The surface covered by this antibody Fv spans helices and loops of the E9imm peptide from Streptomyces. It includes an acidic patch, a pair of tyrosines and a proline-rich loop.

Target sequence: MLDKSREELVRIVQQLIDARLPEEEEDRLMEELKASVLHPRVSDLIYYSNPPLTAEEVVNQALAYRPIGL

Starting Fv: VH: EVQLVQSGAEVKKPGASVKVSCKASGYTFTSSFLHWVRQAPGQGLEWIGGIYVGNGNTKYRQKFQGRVTMTADTSTSTVYMELSSLRSEDTAVYYCARLEYDLSEPGATPYFEVWGQGTLVTVSS VL: DVQVTQSPSSLSASVGDRVTITCRSSQSLLDSDGDNYLSWYLHKPGKAPQLLIYEVSNRASGVPDRFSGSGSGTDFTLTISSLQPEDFATYYCMQQLKMRGTFGQGTKVEIK

Folding the sequences together gives this model.
Amino acid sequence: MLDKSREELVRIVQQLIDARLPEEEEDRLMEELKASVLHPRVSDLIYYSNPPLTAEEVVNQALAYRPIGL
Amino acid sequence: EVQLVQSGAEVKKPGASVKVSCKASGYTFTSSFLHWVRQAPGQGLEWIGGIYVGNGNTKYRQKFQGRVTMTADTSTSTVYMELSSLRSEDTAVYYCARLEYDLSEPGATPYFEVWGQGTLVTVSS
Amino acid sequence: DVQVTQSPSSLSASVGDRVTITCRSSQSLLDSDGDNYLSWYLHKPGKAPQLLIYEVSNRASGVPDRFSGSGSGTDFTLTISSLQPEDFATYYCMQQLKMRGTFGQGTKVEIK
């Protein structure tokens, strides 16, 4: 897992929620986020949560995820 | 009982705007995602964008960014898609569809099961 | 930027024929949980698209047993085991791994 602070993760997620980036830049930022957390569906937390989550809520769930055996 | 009913056909000139409506019934409107898909003559289906009705958040295909606006009116259970600076290539049937996805359900992935009947928009001189 | 490509683009078949349509994605549609973000739709002129298959292989309500879906990763297949008169239509696969989903270009199934 990359050493990103909680603050950095929240900023990344907020940019993805805001959806103001070109698609290629958004994709690269999503891949950076996926590389930084263990949650297997972190992109769905952002795109498909109902009701939508805040950036802080997304990061909380992404960091709380525990794979089997850890 | 779940229904999406769209506004009627439109004829527009190049450079104008069109606003297509999609009225929902039979479910809790404010906790839904509604998406728009079009088909131009002789072409396949093309995703345009979507809106979360509860807060108005939108995501658009980049080619439509700057020309498309999606809004929701909770008092009438209606979503609108407005497309500006129309060109002949925008001639198409426009469909609204409700996103189906329960993130809490193991194995689930998203799909569109409920569709509006379609709205023909013709852009001609 | 996920591209999905169908094969063939069109085909001619007779009632009773077995029809196979493939969908190939430019990148894997699996997430880390092993679930694939792929669905199949039928579309006839003048009608709304109709969901056939969701989650790769699950038939939507009211879809007959002759329709089946399979595949994983980048390669997916829709099979119609015995073509019926109402099955002449255009078929689309769709990926939604990213919210900005992509349809295949379509496969037109015509009567021979």
């Amino acid at each position: 897992m990359l050493d990103k602070s909680r603050e950095e993760l929240v900023r990344i997620v907020q940019q993805l929620i805001d959806a103001r980036l070109p698609e290629e830049e958004e994709d690269r930022l999503m891949e950076e986020l996926k590389a930084s957390v263990l949650h297997p569906r972190v992109s769905d937390l952002i795109y498909y949560s109902n009701p939508p989550l805040t950036a802080e809520e997304v990061v909380n769930q992404a960091l709380a995820y525990r794979p089997i055996g850890l | 009982e779940v229904q999406l009913v769209q506004s009627g056909a439109e004829v527009k000139k190049p450079g104008a705007s069109v606003k297509v409506s999609c009225k929902a019934s039979g479910y809790t409107f404010t906790s839904s995602f509604l998406h728009w898909v079009r088909q131009a003559p002789g072409q396949g289906l093309e995703w345009i964008g979507g809106i979360y009705v509860g807060n108005g958040n939108t995501k658009y295909r980049q080619k439509f960014q700057g020309r498309v606006t999606m809004t929701a009116d909770t008092s009438t259970s209606t979503v609108y898609m407005e497309l500006s600076s129309l060109r002949s290539e925008d001639t198409a049937v426009y469909y609204c569809a409700r996103l189906e996805y329960d993130l809490s359900e193991p194995g689930a992935t998203p799909y569109f099961e409920v569709w509006g009947q379609g709205t023909l928009v013709t852009v001609s001189s | 930027d996920v591209q999905v490509t169908q094969s063939p683009s069109s085909l001619s078949a007779s009632v009773g024929d077995r029809v196979t349509i493939t969908c190939r994605s430019s990148q894997s549609l699996l997430d880390s949980d092993g679930d694939n973000y792929l669905s199949w739709y039928l579309h006839k002129p003048g009608k709304a698209p109709q969901l056939l298959i969701y989650e790769v292989s699950n038939r939507a309500s009211g879809v007959p047993d002759r329709f089946s879906g399979s595949g994983s990763g980048t390669d997916f297949t829709l099979t119609i085991s015995s073509l019926q008169p109402e099955d002449f239509a255009t078929y689309y696969c769709m990926q939604q791994l990213k919210m900005r989903g992509t349809f295949g270009q379509g496969t037109k199934v015509e009567i021979k």

All structures and binding effects here are predicted by computation, and none has been measured. Binder residues carry H: or L: for the heavy or light chain, target residues have no prefix, and numbering is sequential along each chain. Each variant is made from, and compared with, the parent sequence, the best design so far.

## Variant 1

Q: H:Pro110 rests against Tyr48, while L:Asp33 touches Pro40 and pairs with Arg41. With alanine in place of H:Pro110 and asparagine in place of L:Asp33, do we lose affinity?

A: Yes, predicted affinity falls sharply. No reliable bound structure emerges, and this variant alone cannot assign the blame. The parent sequence stands.

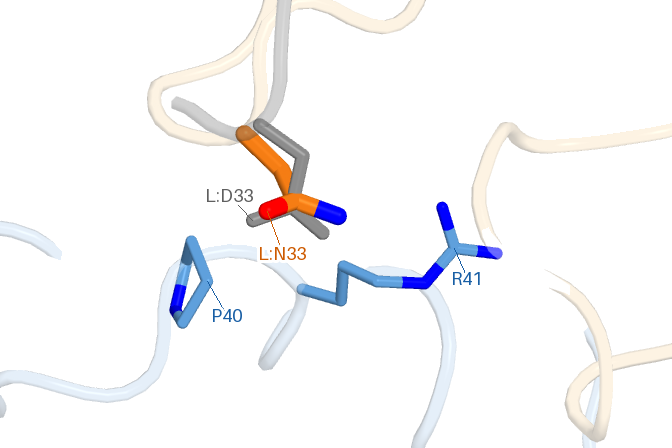
Asparagine (orange) in place of L:Asp33 (gray), with target residues Pro40 and Arg41 (blue). Each close-up shows one of several predicted models, with close polar atoms joined by dashes; the text follows the consensus of the predictions, so the two can differ.

## Variant 2

Q: L:Met99 lies against Tyr47 and Tyr48, and L:Arg100 forms salt bridges with Glu23 and Glu26. Do asparagine in place of L:Met99 and lysine in place of L:Arg100 improve complementarity?

A: No, modelled binding worsens, and both are dropped. Asparagine still meets the tyrosines, and lysine pairs with both glutamates and Asp27. However, H:Arg61 and H:Gln62 lose polar contacts with Glu23, which may contribute.

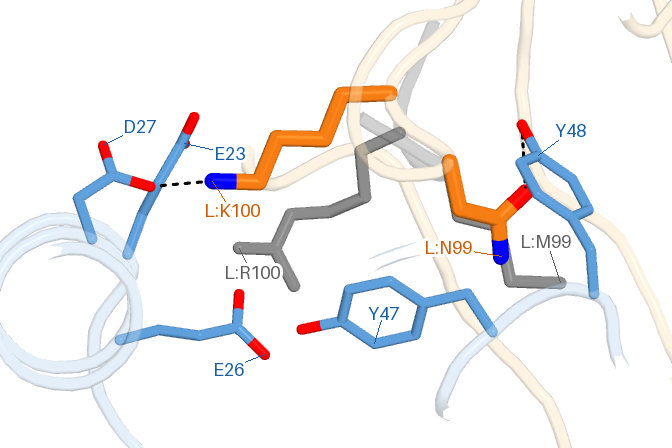
Asparagine in place of L:Met99 and lysine in place of L:Arg100, with Glu23, Glu26, Asp27, Tyr47 and Tyr48.

## Variant 3

Q: Does alanine in place of H:Pro110 alone, at the contact with Tyr48, enhance affinity over the parent sequence?

A: No, predicted affinity is greatly diminished, again without a reliable complex. This mutation suffices to explain Variant 1. Proline stays, and its ring probably both cushions Tyr48 and shapes CDR-H3.

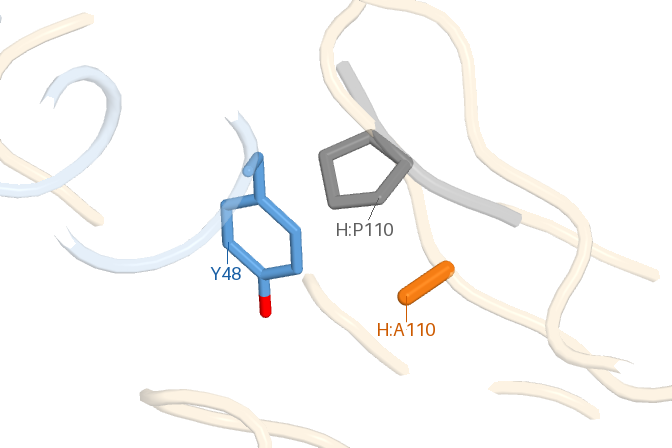
Alanine in place of H:Pro110, with Tyr48.

## Variant 4

Q: L:Asp33 pairs with Arg41, and L:Tyr37 hydrogen-bonds to Asp44. With leucine in place of L:Asp33 and arginine in place of L:Tyr37, is binding stronger or weaker?

A: Neither; it is computed to be about equal, so the parent sequence stays. Leucine leans on Pro40 and Arg41. The new arginine pairs with Asp44 but sits near the positive Arg41, so gains and losses may cancel.

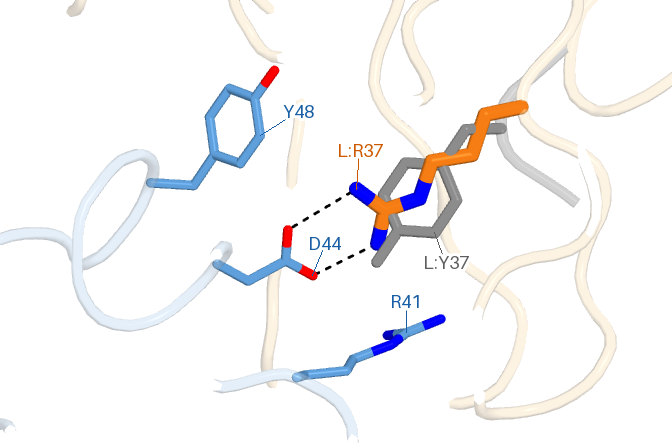
Arginine in place of L:Tyr37, with Arg41, Asp44 and Tyr48.

## Variant 5

Q: H:Tyr101 hydrogen-bonds to Arg41 and Asp44 and touches Tyr48. Is isoleucine in its place likely to hurt the interaction?

A: No, the predicted interaction stays about the same, and tyrosine is retained. Isoleucine gives up the hydrogen bonds but still meets Tyr48, suggesting that packing matters more here.

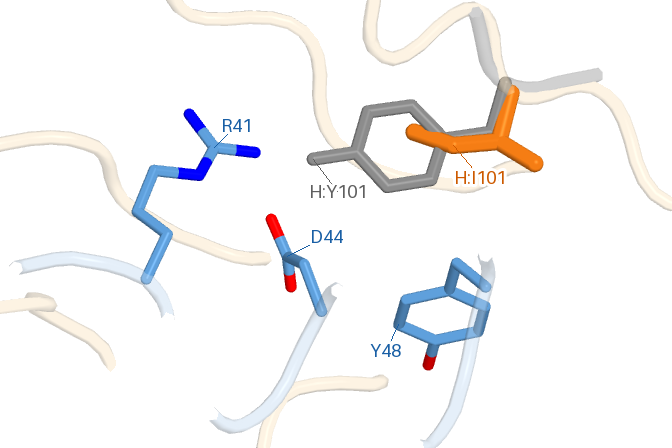
Isoleucine in place of H:Tyr101, with Arg41, Asp44 and Tyr48.

## Variant 6

Q: H:Tyr52 hydrogen-bonds to Asn50 and covers Pro51 and Pro52. If we put histidine in its place, do we lose affinity?

A: No, we gain predicted affinity, and the mutation enters the parent sequence. Histidine keeps the Asn50 bond and the Pro52 contact. Its smaller ring may let neighbours settle closer, since H:Asn55 now reaches Pro52 and H:Lys59 reaches Ala19.

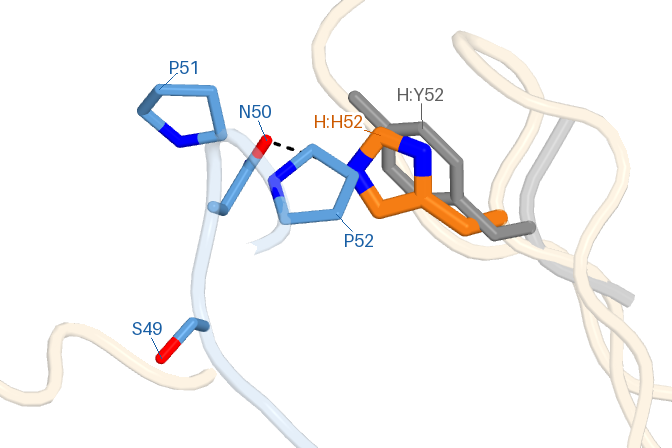
Histidine in place of H:Tyr52, with Asn50, Pro51 and Pro52.

## Variant 7

Q: L:Gln96 hydrogen-bonds through its backbone to Tyr48. Does leucine in its place improve complementarity?

A: Yes, modelled binding improves, and leucine is carried forward. The backbone bond persists, while Arg41 trades contacts with H:Tyr101 and L:Asp31 for bonds to the backbones of H:Leu103 and H:Glu105. The benefit therefore seems indirect.

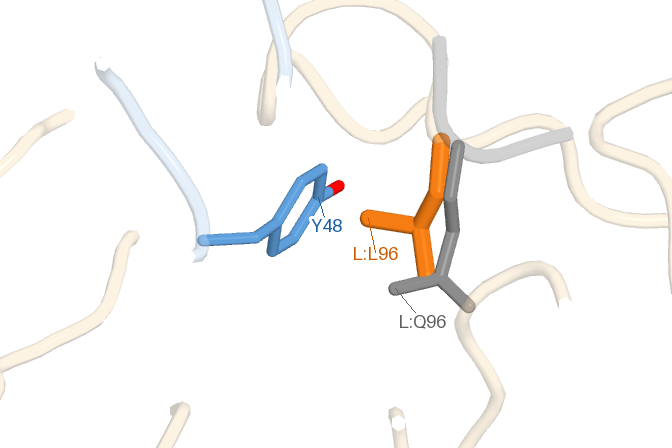
Leucine in place of L:Gln96, with Tyr48.

## Variant 8

Q: H:Tyr101 contacts Asp44 and Tyr48, and the backbone of H:Glu105 bonds to Arg41. Do threonine in place of H:Tyr101 and tyrosine in place of H:Glu105 enhance affinity?

A: No, computed affinity is diminished, and neither is kept. Threonine only grazes Tyr48, the new tyrosine hardly reaches Arg41, and H:Leu103 lets go of Arg41 and Leu45. Either mutation could be loosening CDR-H3.

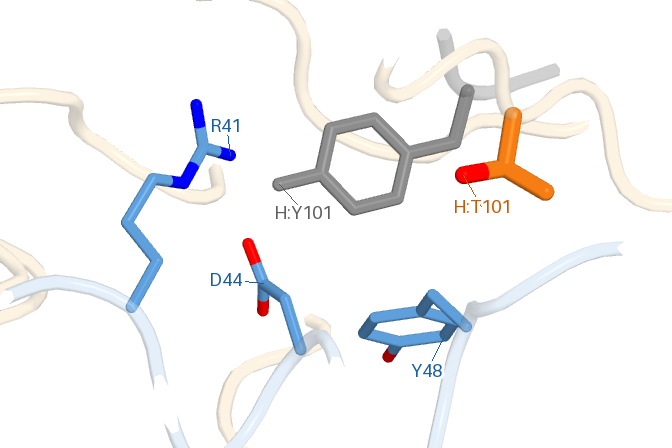
Threonine in place of H:Tyr101, with Arg41, Asp44 and Tyr48.

## Variant 9

Q: L:Arg100 now pairs with Glu26 and Asp27 and bonds to the Glu23 backbone. With tyrosine in its place, is binding stronger or weaker?

A: Much weaker, by prediction, so arginine stays. Tyrosine touches Glu23 and hydrogen-bonds to Glu26, but cannot form salt bridges. This acidic patch probably needs a positive partner.

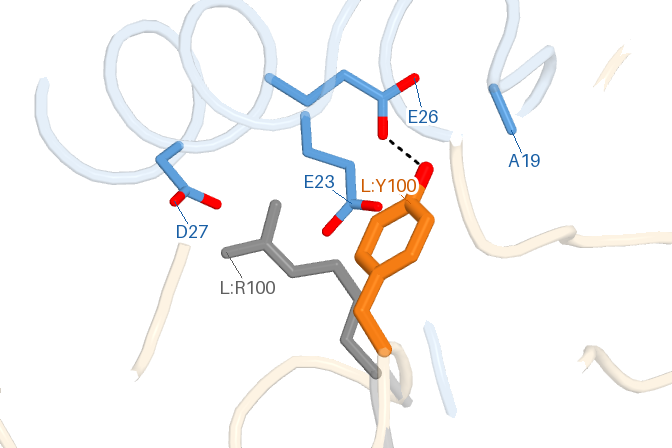
Tyrosine in place of L:Arg100, with Glu23, Glu26 and Asp27.

## Variant 10

Q: H:Leu103 nestles against Arg41, Asp44 and Leu45. Would isoleucine in its place hurt the interaction?

A: No, little change is expected, and leucine remains. Isoleucine loses the packing against Arg41 but preserves the backbone bond to it and the other contacts, which apparently suffices.

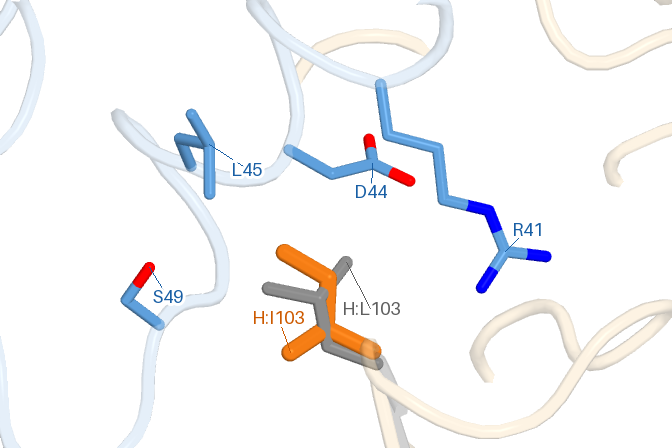
Isoleucine in place of H:Leu103, with Arg41, Asp44 and Leu45.

## Variant 11

Q: The backbone of L:Leu96 bonds to Tyr48. With valine in place of L:Leu96, do we lose affinity?

A: Yes, predicted affinity falls steeply, and leucine stays. The Tyr48 bond survives, but Arg41 returns to its earlier partners and L:Asp31 loses a salt bridge with Lys34. Valine is shorter than both glutamine and leucine and branches nearer the backbone, so it may support the surrounding loops poorly.

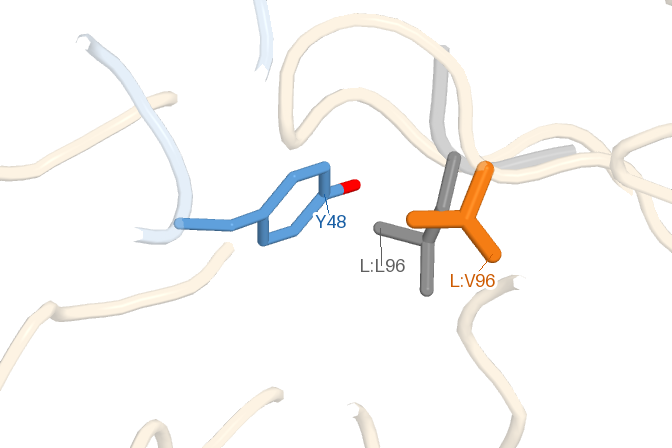
Valine in place of L:Leu96, with Tyr48.

## Variant 12

Q: H:Ser32 only brushes Asn50. Does leucine in its place improve complementarity?

A: No, modelled binding is essentially unchanged, and serine remains. Leucine finds no lasting contact with the target, so its bulk probably goes unused.

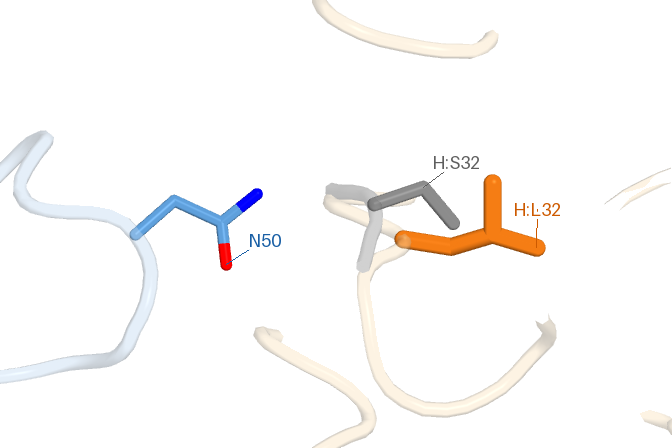
Leucine in place of H:Ser32, with Asn50.

## Variant 13

Q: L:Asp33 contacts Pro40 and pairs with Arg41, but lies near the negative Asp44. Does serine in its place enhance affinity?

A: No, predicted affinity is comparable, and aspartate stays. Serine touches Pro40 and hydrogen-bonds to Arg41, which leaves the H:Leu103 and H:Glu105 backbones. Relief of repulsion may offset the lost bonds.

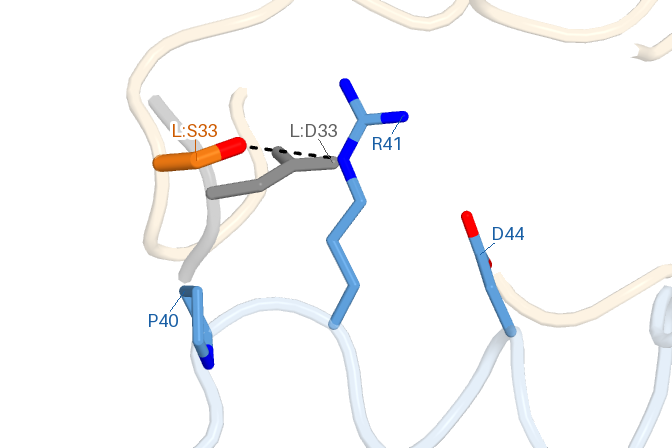
Serine in place of L:Asp33, with Pro40, Arg41 and Asp44.

## Variant 14

Q: H:Phe33 lies across Tyr48, Ser49 and Asn50, while H:Asn57 scarcely reaches Ile17. With glutamine in place of H:Phe33 and arginine in place of H:Asn57, is binding stronger or weaker?

A: Stronger, as computed, and both join the parent sequence. Glutamine hydrogen-bonds to the Tyr47 backbone. Arginine stretches along Ile17 and Pro52 and bonds to the Leu53 backbone. Satisfying these backbone groups plausibly helps, though neither mutation can be credited alone.

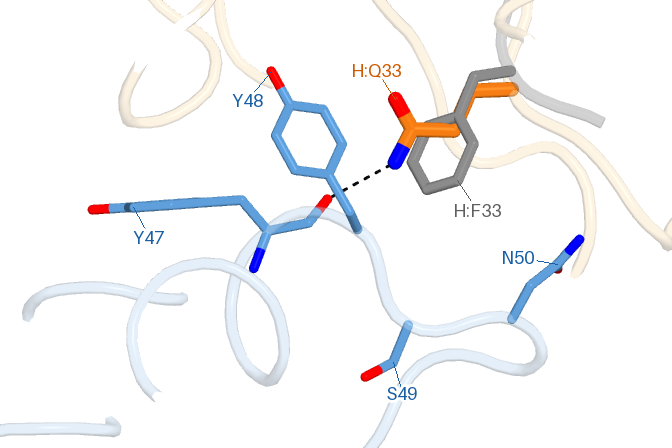
Glutamine in place of H:Phe33, with Tyr47, Tyr48, Ser49 and Asn50.

## Variant 15

Q: H:Tyr101 hydrogen-bonds to Asp44, and L:Lys98 pairs with Asp27 while touching Met30 and Tyr47. Are phenylalanine in place of H:Tyr101 and arginine in place of L:Lys98 likely to hurt?

A: No, the predicted interaction is much the same, and neither is adopted. Phenylalanine loses the hydrogen bond. Arginine keeps lysine's contacts and adds a salt bridge to Glu31, perhaps offset by the nearby positive Lys34.

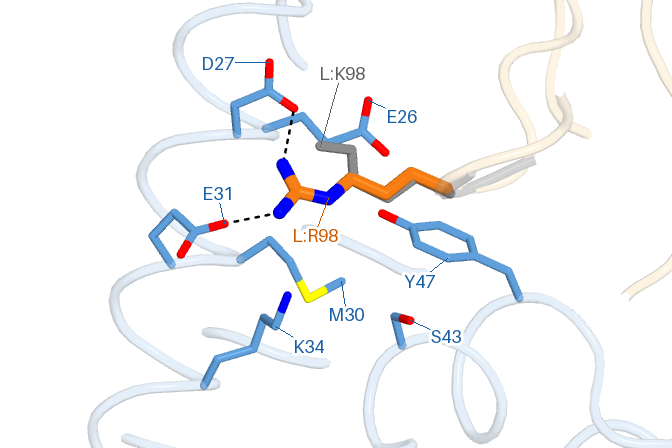
Arginine in place of L:Lys98, with Asp27, Met30, Glu31, Lys34 and Tyr47.

## Variant 16

Q: H:Tyr101 bonds to Asp44 and rests on Tyr48. With phenylalanine in its place as the only mutation, do we lose affinity?

A: No, predicted affinity holds, and the parent sequence is unchanged. The ring still meets both residues, so the hydroxyl appears dispensable.

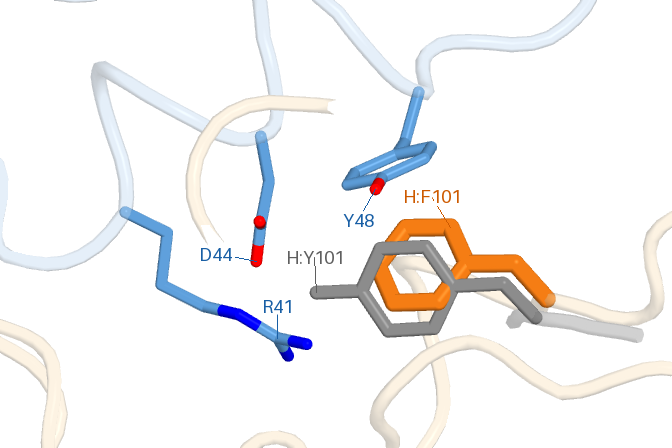
Phenylalanine in place of H:Tyr101, with Arg41, Asp44 and Tyr48.

## Variant 17

Q: H:Gly54 has no consistent target contact, while H:Tyr101 meets Asp44 and Tyr48. Do tyrosine in place of H:Gly54 and phenylalanine in place of H:Tyr101 improve complementarity?

A: No, modelled binding is about the same, and neither is kept. Phenylalanine packs as before, and the new tyrosine lies against Pro51 and Pro52. The contacts do not explain why this brings no gain.

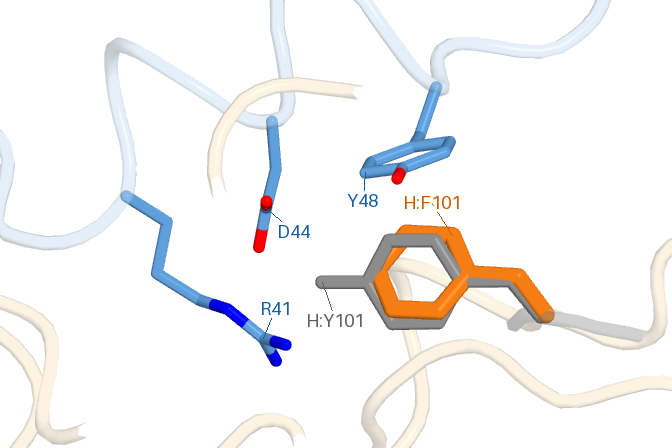
Phenylalanine in place of H:Tyr101, with Arg41, Asp44 and Tyr48.

## What the predictions favor

The best design is Variant 14, predicted to bind far better than the start. It carries histidine in place of H:Tyr52, leucine in place of L:Gln96, glutamine in place of H:Phe33 and arginine in place of H:Asn57.

Final Fv: VH: EVQLVQSGAEVKKPGASVKVSCKASGYTFTSSQLHWVRQAPGQGLEWIGGIHVGNGRTKYRQKFQGRVTMTADTSTSTVYMELSSLRSEDTAVYYCARLEYDLSEPGATPYFEVWGQGTLVTVSS VL: DVQVTQSPSSLSASVGDRVTITCRSSQSLLDSDGDNYLSWYLHKPGKAPQLLIYEVSNRASGVPDRFSGSGSGTDFTLTISSLQPEDFATYYCMQLLKMRGTFGQGTKVEIK

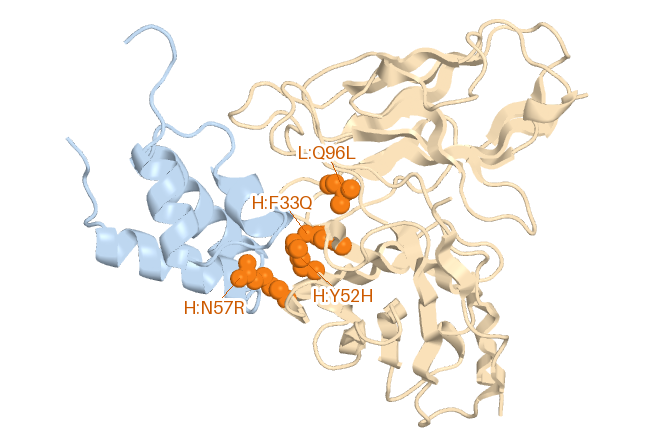
The final complex, with the target pale blue, the binder pale orange and the side chains that differ from the start as orange spheres.

The predictions favor proline at H:110 against Tyr48, a positive arginine at L:100 facing Glu23, Glu26 and Asp27, and leucine at L:96, which seems to help CDR-H3 engage Arg41. Along the stretch from Tyr47 to Leu53, they favor hydrogen-bonding side chains: histidine at H:52, and glutamine at H:33 together with arginine at H:57.

There is more freedom at H:101, where tyrosine, phenylalanine and isoleucine all cover Tyr48. Likewise, H:103 accepts isoleucine and L:33 accepts serine, while added bulk at H:32 or H:54 shows no predicted benefit.

The mutations most worth avoiding are alanine at H:110, tyrosine at L:100 and valine at L:96. The predictions also disfavor asparagine at L:99 combined with lysine at L:100, and threonine at H:101 combined with tyrosine at H:105.